# Side-chain swaps in a minibinder for an anaphase-promoting complex subunit 4 WD40 domain-containing protein

The target is an anaphase-promoting complex subunit 4 WD40 domain-containing protein from rosids.

Target sequence: MIVPKMSPPKAGHGWDVESVDWHPTKALLVSGGKDSLIKLWDAKSGRELCSIHGHKNVVLCVKWNQNGNWVLTASKDQIIKLYDIRAMKELQSFRGHQKDVTC

Starting binder sequence: PAGRKLSADEAAALRRFAVADIGAVVLEELERSSNPAAVRRLGSEAIVAILSAPNPTPSFYRRLRRRLRRRLRRLRRQ

A model of the two together, with the target as the first chain:
Amino acid sequence: MIVPKMSPPKAGHGWDVESVDWHPTKALLVSGGKDSLIKLWDAKSGRELCSIHGHKNVVLCVKWNQNGNWVLTASKDQIIKLYDIRAMKELQSFRGHQKDVTC
Amino acid sequence: PAGRKLSADEAAALRRFAVADIGAVVLEELERSSNPAAVRRLGSEAIVAILSAPNPTPSFYRRLRRRLRRRLRRLRRQ
Repeated sequence: MIVPKMSPPKAGHGWDVESVDWHPTKALLVSGGKDSLIKLWDAKSGRELCSIHGHKNVVLCVKWNQNGNWVLTASKDQIIKLYDIRAMKELQSFRGHQKDVTC
Repeated sequence: PAGRKLSADEAAALRRFAVADIGAVVLEELERSSNPAAVRRLGSEAIVAILSAPNPTPSFYRRLRRRLRRRLRRLRRQ
């Protein structure tokens, strides 16, 4: 699944991953880090499935919702976004305060 | 090899291997766990550790995996 703006997969985040969250029911991981990318991973193979260029600064926190349909992401740019993972599509974007950006 | 720095390609291969290896450990544990959320949390913490390490080595990963397995054993007793 690719977001409207397609980016080719890169070799992992390198060494600057800040947050990882495991899907509640699937062997699927989401990560965010200092390259400002949000990435999906197949936990069985360890392969990156896709990436989203969704923030302008460090992605501090990524978290699946309870159903595993959406990912909440928070960045040092004080923007919080909600992504629909099946569509690889941003659903909402809002400004938060830094103390509201926790893992 | 404990002190040797891996090339960028070798480090990427170690990280990919580690994610899959941690994934296998977690998936196996989930088949019998009464606390799947805690198992996933421990797995996520281990994956953050390997993906955030600037110069991971096989020995670093072995210590990390050993700690994960120890934490999973403790979780079973709770």

All structures and binding effects described here come from calculation, not from experiment.

## V to A at position 19

What happens when the binder's first helix takes V to A at position 19?

The swap is predicted to destabilize the complex severely, and the starting design remains the incumbent. Binder V19 rests against target G46, whereas the alanine variant cannot be placed reliably on the target. Glycine has no side chain, so the binder probably needs the bulk of valine to reach this stretch of loop.

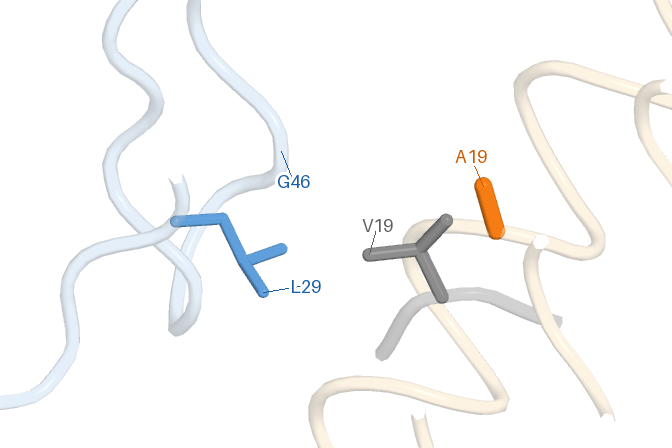
V to A at position 19 is shown near target L29 and G46, with the old side chain in gray, the new one in orange and target residues in blue. Throughout, dashed lines are the polar contacts of just the one model drawn; the description keeps to bonds found in a majority of the models.

## S to N at position 44 and S to Y at position 52

How does the second helix respond to S to N at position 44 together with S to Y at position 52?

The calculation strongly disfavors the pair. In the incumbent, binder S44 sits against target V20 and binder S52 grazes target W15 and V17, but the variant has no dependable binding arrangement. Both replacements are larger than serine, so crowding is plausible, though either could be responsible.

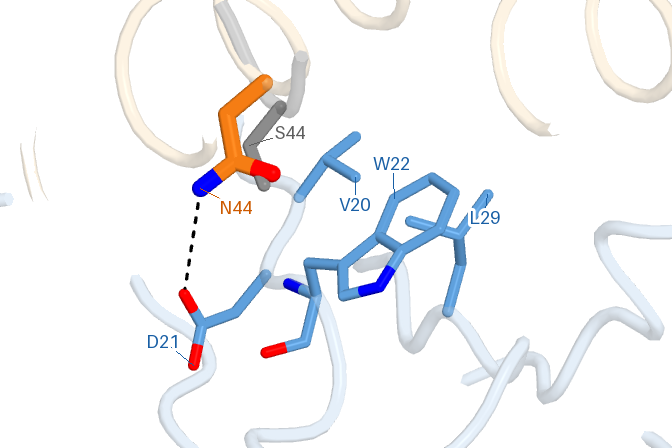
S to N at position 44 is shown with target V20, D21, W22 and L29.

## R to M at position 40

What does R to M at position 40, in the binder's second helix, do?

Predicted affinity falls sharply. Binder R40 lies against target W22 and P24 and donates a hydrogen bond to the P24 backbone. With methionine, the model no longer settles on a binding position. Methionine is long and flexible but has neither the charge nor the hydrogen-bond donors of arginine, which suggests that nonpolar contact alone is insufficient here.

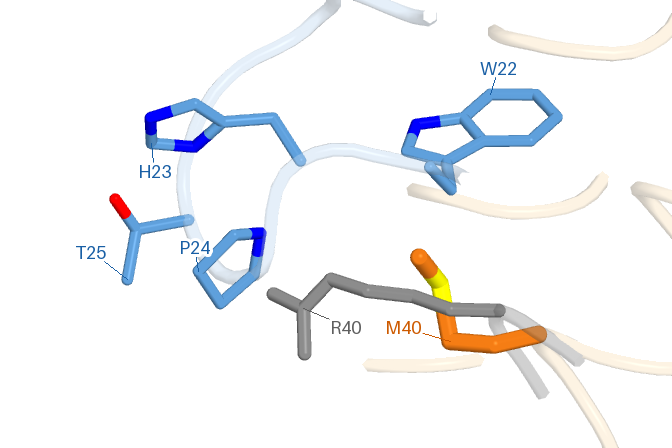
R to M at position 40 is shown with target W22, H23, P24 and T25.

## V to R at position 26 and L to Y at position 51

How does a variant with V to R at position 26 and L to Y at position 51 compare?

It is computed to be highly unfavorable, and its placement is uncertain. In the incumbent, binder V26 on the first helix meets target W22, while binder L51 on the second meets target V17 and W41. A charge at one hydrophobic contact or a bulky ring at the other could disturb the fit, and the pair cannot separate these possibilities.

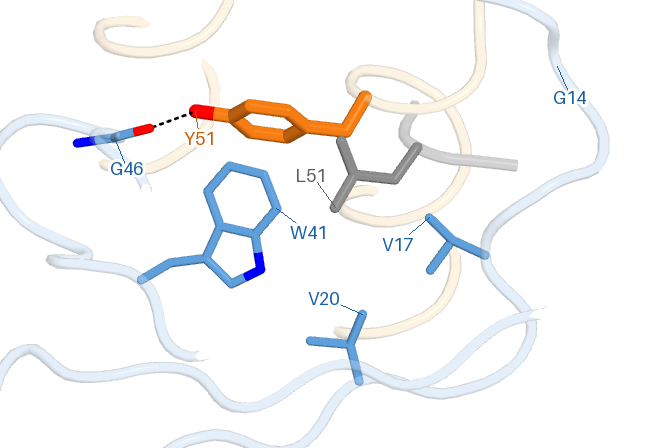
L to Y at position 51 is shown with target G14, V17, V20, W41 and G46.

## R to K at position 40

What is the effect of R to K at position 40 of the binder?

The calculation disfavors it, though less heavily than methionine. Like arginine, binder K40 touches target W22 and hydrogen bonds to the backbone of target P24. However, it no longer nestles against P24, and binder L27 loses contact with target K44. A positive hydrogen-bond donor seems to preserve the arrangement, while arginine's longer reach and flat tip may fit this loop more fully.

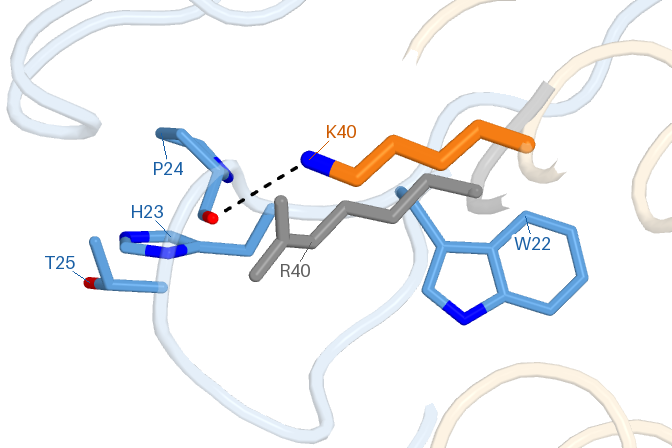
R to K at position 40 is shown with target W22, H23, P24 and T25.

## L to G at position 51

What follows from L to G at position 51 of the binder?

This variant is predicted to destabilize the complex greatly. Binder L51 covers target V17 and W41, and with glycine no trustworthy bound structure emerges. Removing the side chain probably leaves that hydrophobic patch unfilled, and glycine's flexibility may also loosen the helix.

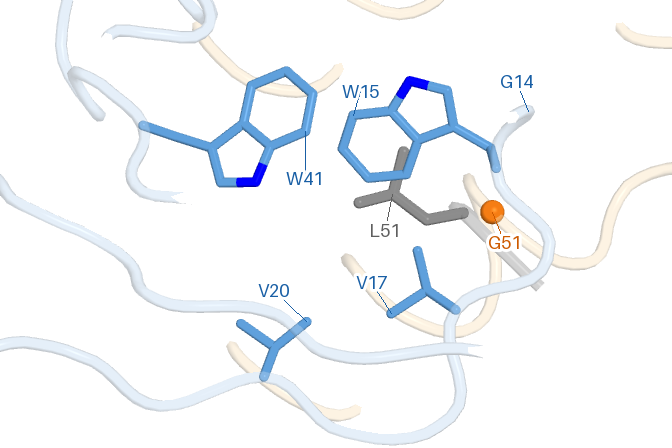
L to G at position 51 is shown with target G14, W15, V17, V20 and W41.

## R to Q at position 16

How does R to Q at position 16, in the binder's first helix, fare?

Predicted affinity rises, and this variant becomes the incumbent. Binder R16 touches target G46 and R47, which brings positive charges close together. Neutral Q16 keeps the G46 contact and gives up the one with R47. Relief of charge repulsion is the likely benefit.

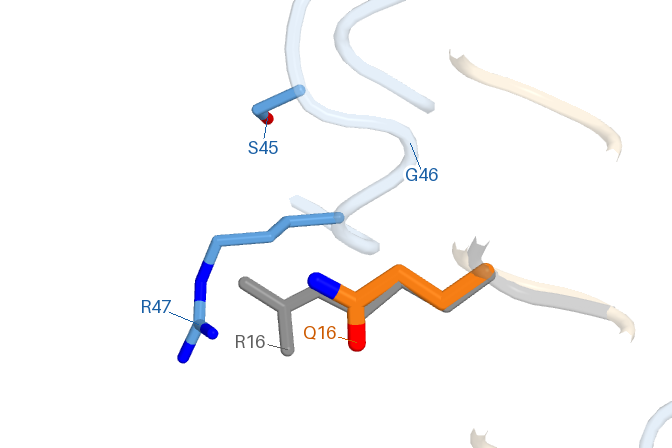
R to Q at position 16 is shown with target S45, G46 and R47.

## Q to K at position 16 and E to G at position 31

What do Q to K at position 16 and E to G at position 31 do together?

They are computed to be unfavorable, so the incumbent keeps Q16. Binder position 16 touches target G46 with either residue, and binder position 31 has no lasting target contact before or after. The contacts do not explain the loss. Lysine restores positive charge in the vicinity of target R47 and glycine may weaken the first helix, so either could contribute.

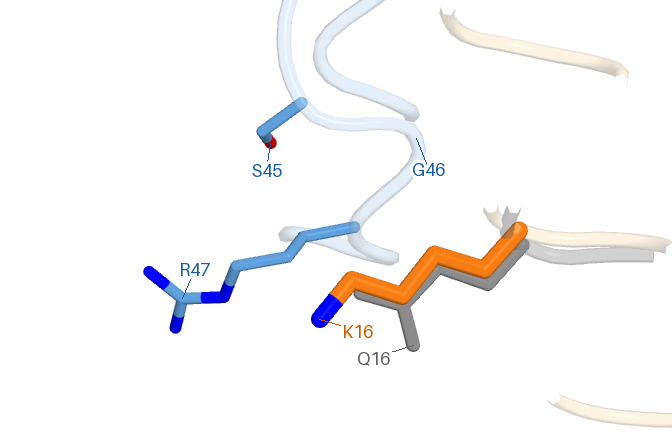
Q to K at position 16 is shown with target S45, G46 and R47.

## R to M at position 15 and S to K at position 52

Where do R to M at position 15 and S to K at position 52 leave the design?

Predicted affinity drops steeply, and the binder shifts on the target. Binder R15 lies against target G14, whereas M15 meets target W41. Binder S52 skims target G14, W15 and V17, while K52 skims only G14. Binder L6 and A11 now reach target W15, and binder A20 leaves target S45. The new nonpolar contacts apparently do not make up for the rearrangement, which cannot be assigned to either swap alone.

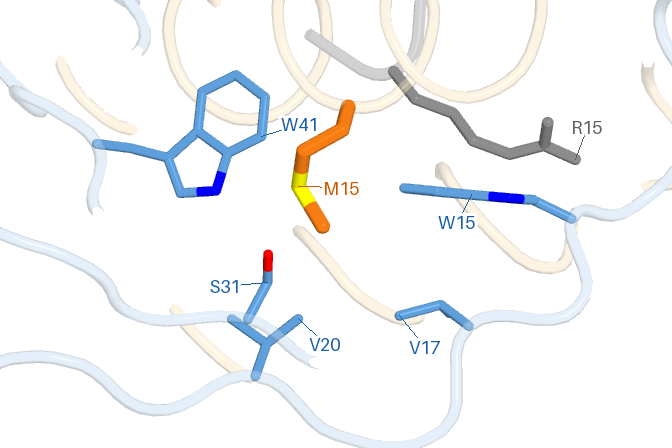
R to M at position 15 is shown with target W15, V17, V20, S31 and W41, with the old binder superimposed on the new pose.

## S to N at position 52

What does S to N at position 52 of the binder do on its own?

It is disfavored by the calculation. Serine only brushes target G14, W15 and V17, whereas asparagine presses against target D16 and V17 and hydrogen bonds to the V17 backbone. Further hydrogen bonds appear from binder Q16 to the target S45 backbone, and from the binder R40 backbone and binder S44 to target W22.

Meanwhile, binder R15 loses target G14, and binder L27 loses target W22 and K44. The added bonds may not repay these changes, since polar groups must give up water to pair with each other.

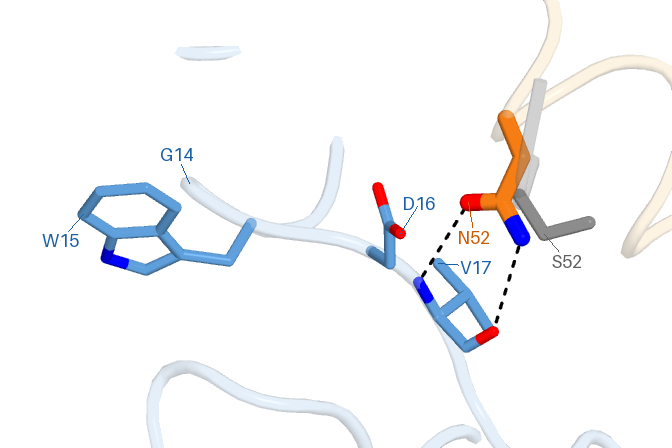
S to N at position 52 is shown with target G14, W15, D16 and V17.

## V to K at position 26

What comes of V to K at position 26 of the binder?

The calculation disfavors it by a wide margin. Binder V26 leans on target W22, and the lysine variant finds no well-defined position on the target. Together with the earlier variant containing arginine here, this suggests that the site suits a compact nonpolar side chain better than a long, positively charged one.

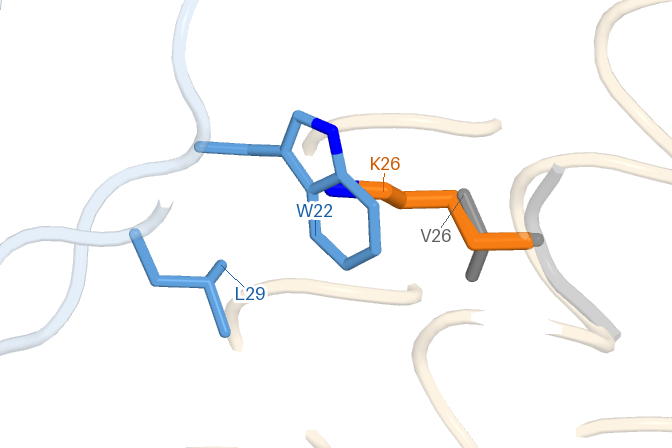
V to K at position 26 is shown with target W22 and L29, with the variant superimposed on the earlier design's pose.

## P to K at position 54

How does the binder's loop respond to P to K at position 54?

Predicted affinity is essentially unchanged, and the incumbent keeps its proline. Both residues make only glancing contact with target W15. Such different side chains giving a similar result suggests that this position contributes little.

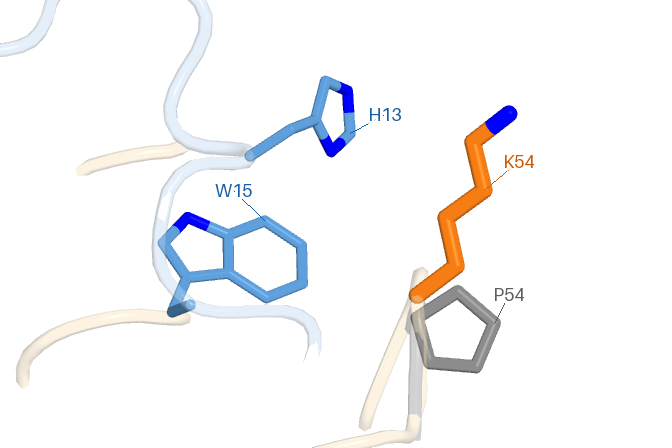
P to K at position 54 is shown with target H13 and W15.

## D to I at position 9 and L to I at position 51

What results from D to I at position 9 combined with L to I at position 51?

The pair is predicted to destabilize the complex markedly, and the binder changes position. Binder residue 9 has no persistent target contact in either form. Binder I51 still meets target V17 and W41, but lacks the backbone-to-backbone hydrogen bond that L51 makes with target W15.

Binder R15, I47 and V48 lose their contacts with target G14, W22 and S19, respectively, while binder Q16 gains a hydrogen bond to the target S45 backbone. Isoleucine branches closer to the backbone than leucine and may seat the second helix differently, although an effect from position 9 cannot be excluded.

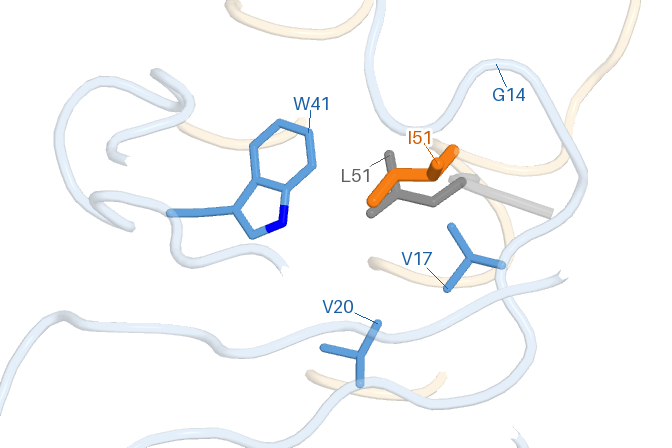
L to I at position 51 is shown with target G14, V17, V20 and W41.

## V to A at position 48

What is the effect of V to A at position 48, in the binder's second helix?

The swap is predicted to stabilize the complex and joins Q16 in the new incumbent. Binder V48 touches target S19 and V20, while A48 touches only V20. One helical turn away, binder S44 gains a hydrogen bond to the backbone of target W22. The smaller side chain may let the helix settle against this target strand, and alanine also suits a helix better than valine does.

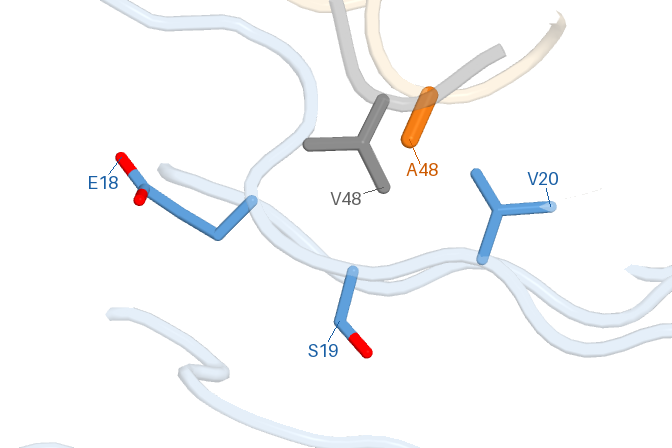
V to A at position 48 is shown with target E18, S19 and V20.

## S to N at position 52, with A48 present

How does S to N at position 52 fare now that the binder carries A48?

Predicted affinity falls again, so serine stays. Binder S52 lightly touches target W15 and V17, while N52 makes firmer contact with V17. That alone does not account for the loss, but in both backgrounds the calculation prefers the smaller residue despite its weaker contact.

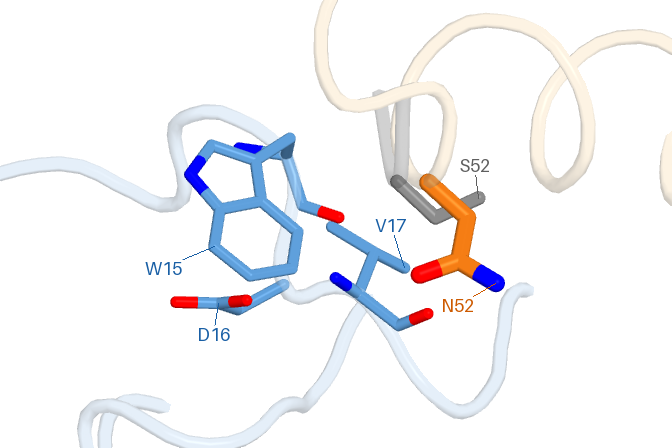
S to N at position 52 is shown with target W15, D16 and V17.

## L to E at position 27 and P to K at position 54

What happens with L to E at position 27 alongside P to K at position 54?

The calculation favors the pair, and both swaps enter the incumbent. Binder L27 lies against target W22, A27 and K44, whereas E27 only brushes W22 and A27. At binder position 54, proline's contact with target W15 gives way to a faint one from lysine.

These reduced contacts do not explain the gain. A negative charge might suit the neighborhood of target K44, but no salt bridge is seen. The lysine swap alone made little difference in an earlier incumbent, which points toward E27, although that swap is never tested alone.

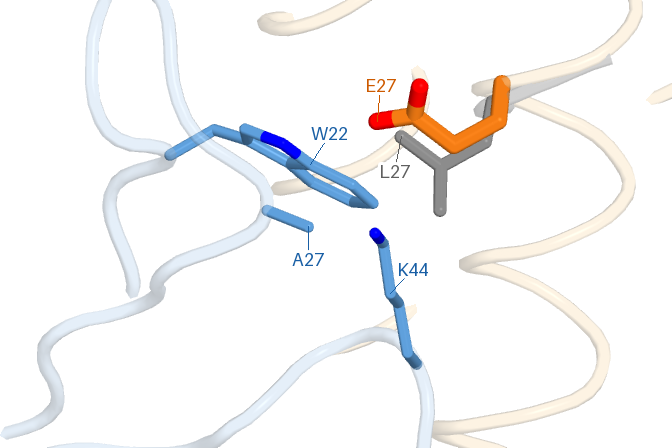
L to E at position 27 is shown with target W22, A27 and K44.

## R to F at position 40 and A to W at position 48

How do R to F at position 40 and A to W at position 48 affect the binder?

Together they are computed to be very unfavorable, with no reliable bound arrangement, and the incumbent stands. Its R40 lies along target W22, P24 and T25 and hydrogen bonds to the backbones of target H23 and P24, while its A48 sits against target V20. Phenylalanine cannot supply those bonds, and tryptophan adds bulk where trimming helped. Either could be enough to cause the loss.

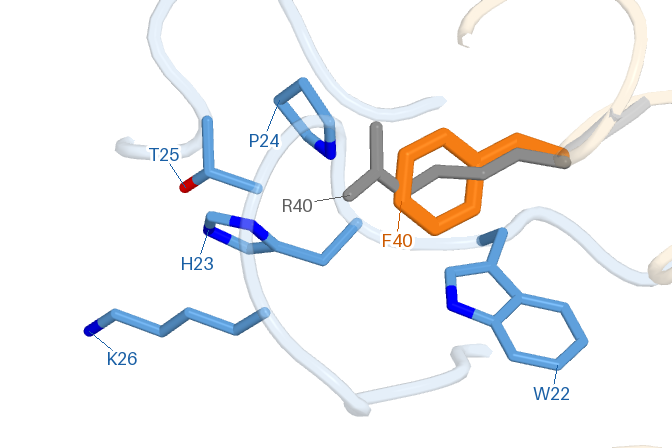
R to F at position 40 is shown with target W22, H23, P24, T25 and K26, with the variant superimposed on the earlier design's pose.

## The resulting design

The best design overall carries R to Q at position 16, L to E at position 27, V to A at position 48 and P to K at position 54. Its predicted affinity is far higher than that of the starting design, and its interface is modelled with confidence.

Final binder sequence: PAGRKLSADEAAALRQFAVADIGAVVEEELERSSNPAAVRRLGSEAIAAILSAKNPTPSFYRRLRRRLRRRLRRLRRQ

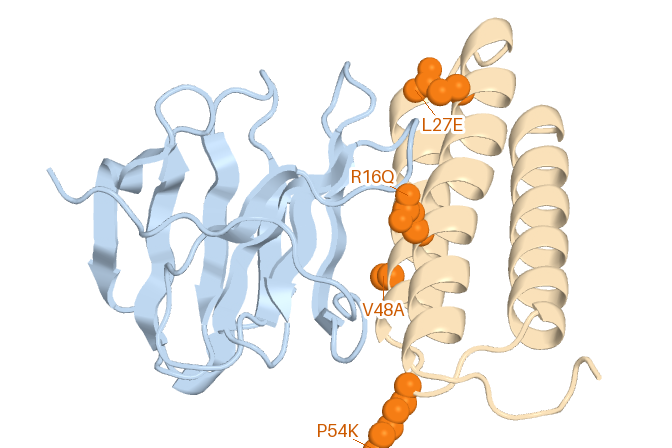
The whole final complex is shown with the target in pale blue, the binder in pale orange and the side chains that differ from the start as orange spheres.

## What this target wants from a binder

The predictions favor a binder that covers the target's hydrophobic strand residues with well-fitted aliphatic side chains. Binder V26 meets target W22, binder I47 meets target V20, W22 and L29, and binder L51 meets target V17 and W41 while its backbone bonds to that of target W15. On the target's loops, binder V19 and A20 rest against G46 and S45, and binder R15 against G14 and W15. Of these binder positions, 19, 26 and 51 have support from single swaps, while 20 and 47 are untested.

At binder position 40, the calculation prefers arginine, which can both lie along the target and donate hydrogen bonds to its H23 and P24 backbone. It favors neutral glutamine at position 16, near target R47, and small residues along the second helix: alanine at 48, serine at 52 and, less certainly, serine at 44. Glutamate at 27 is favored in combination with lysine at 54, a position that otherwise seems permissive.

The predictions argue against shrinking binder V19 or L51, replacing R40, putting a long positive side chain at 26, or setting a positive charge beside target R47. They also caution against adding bulk at 48 or 52, since a variant with more contacts can still have lower predicted affinity.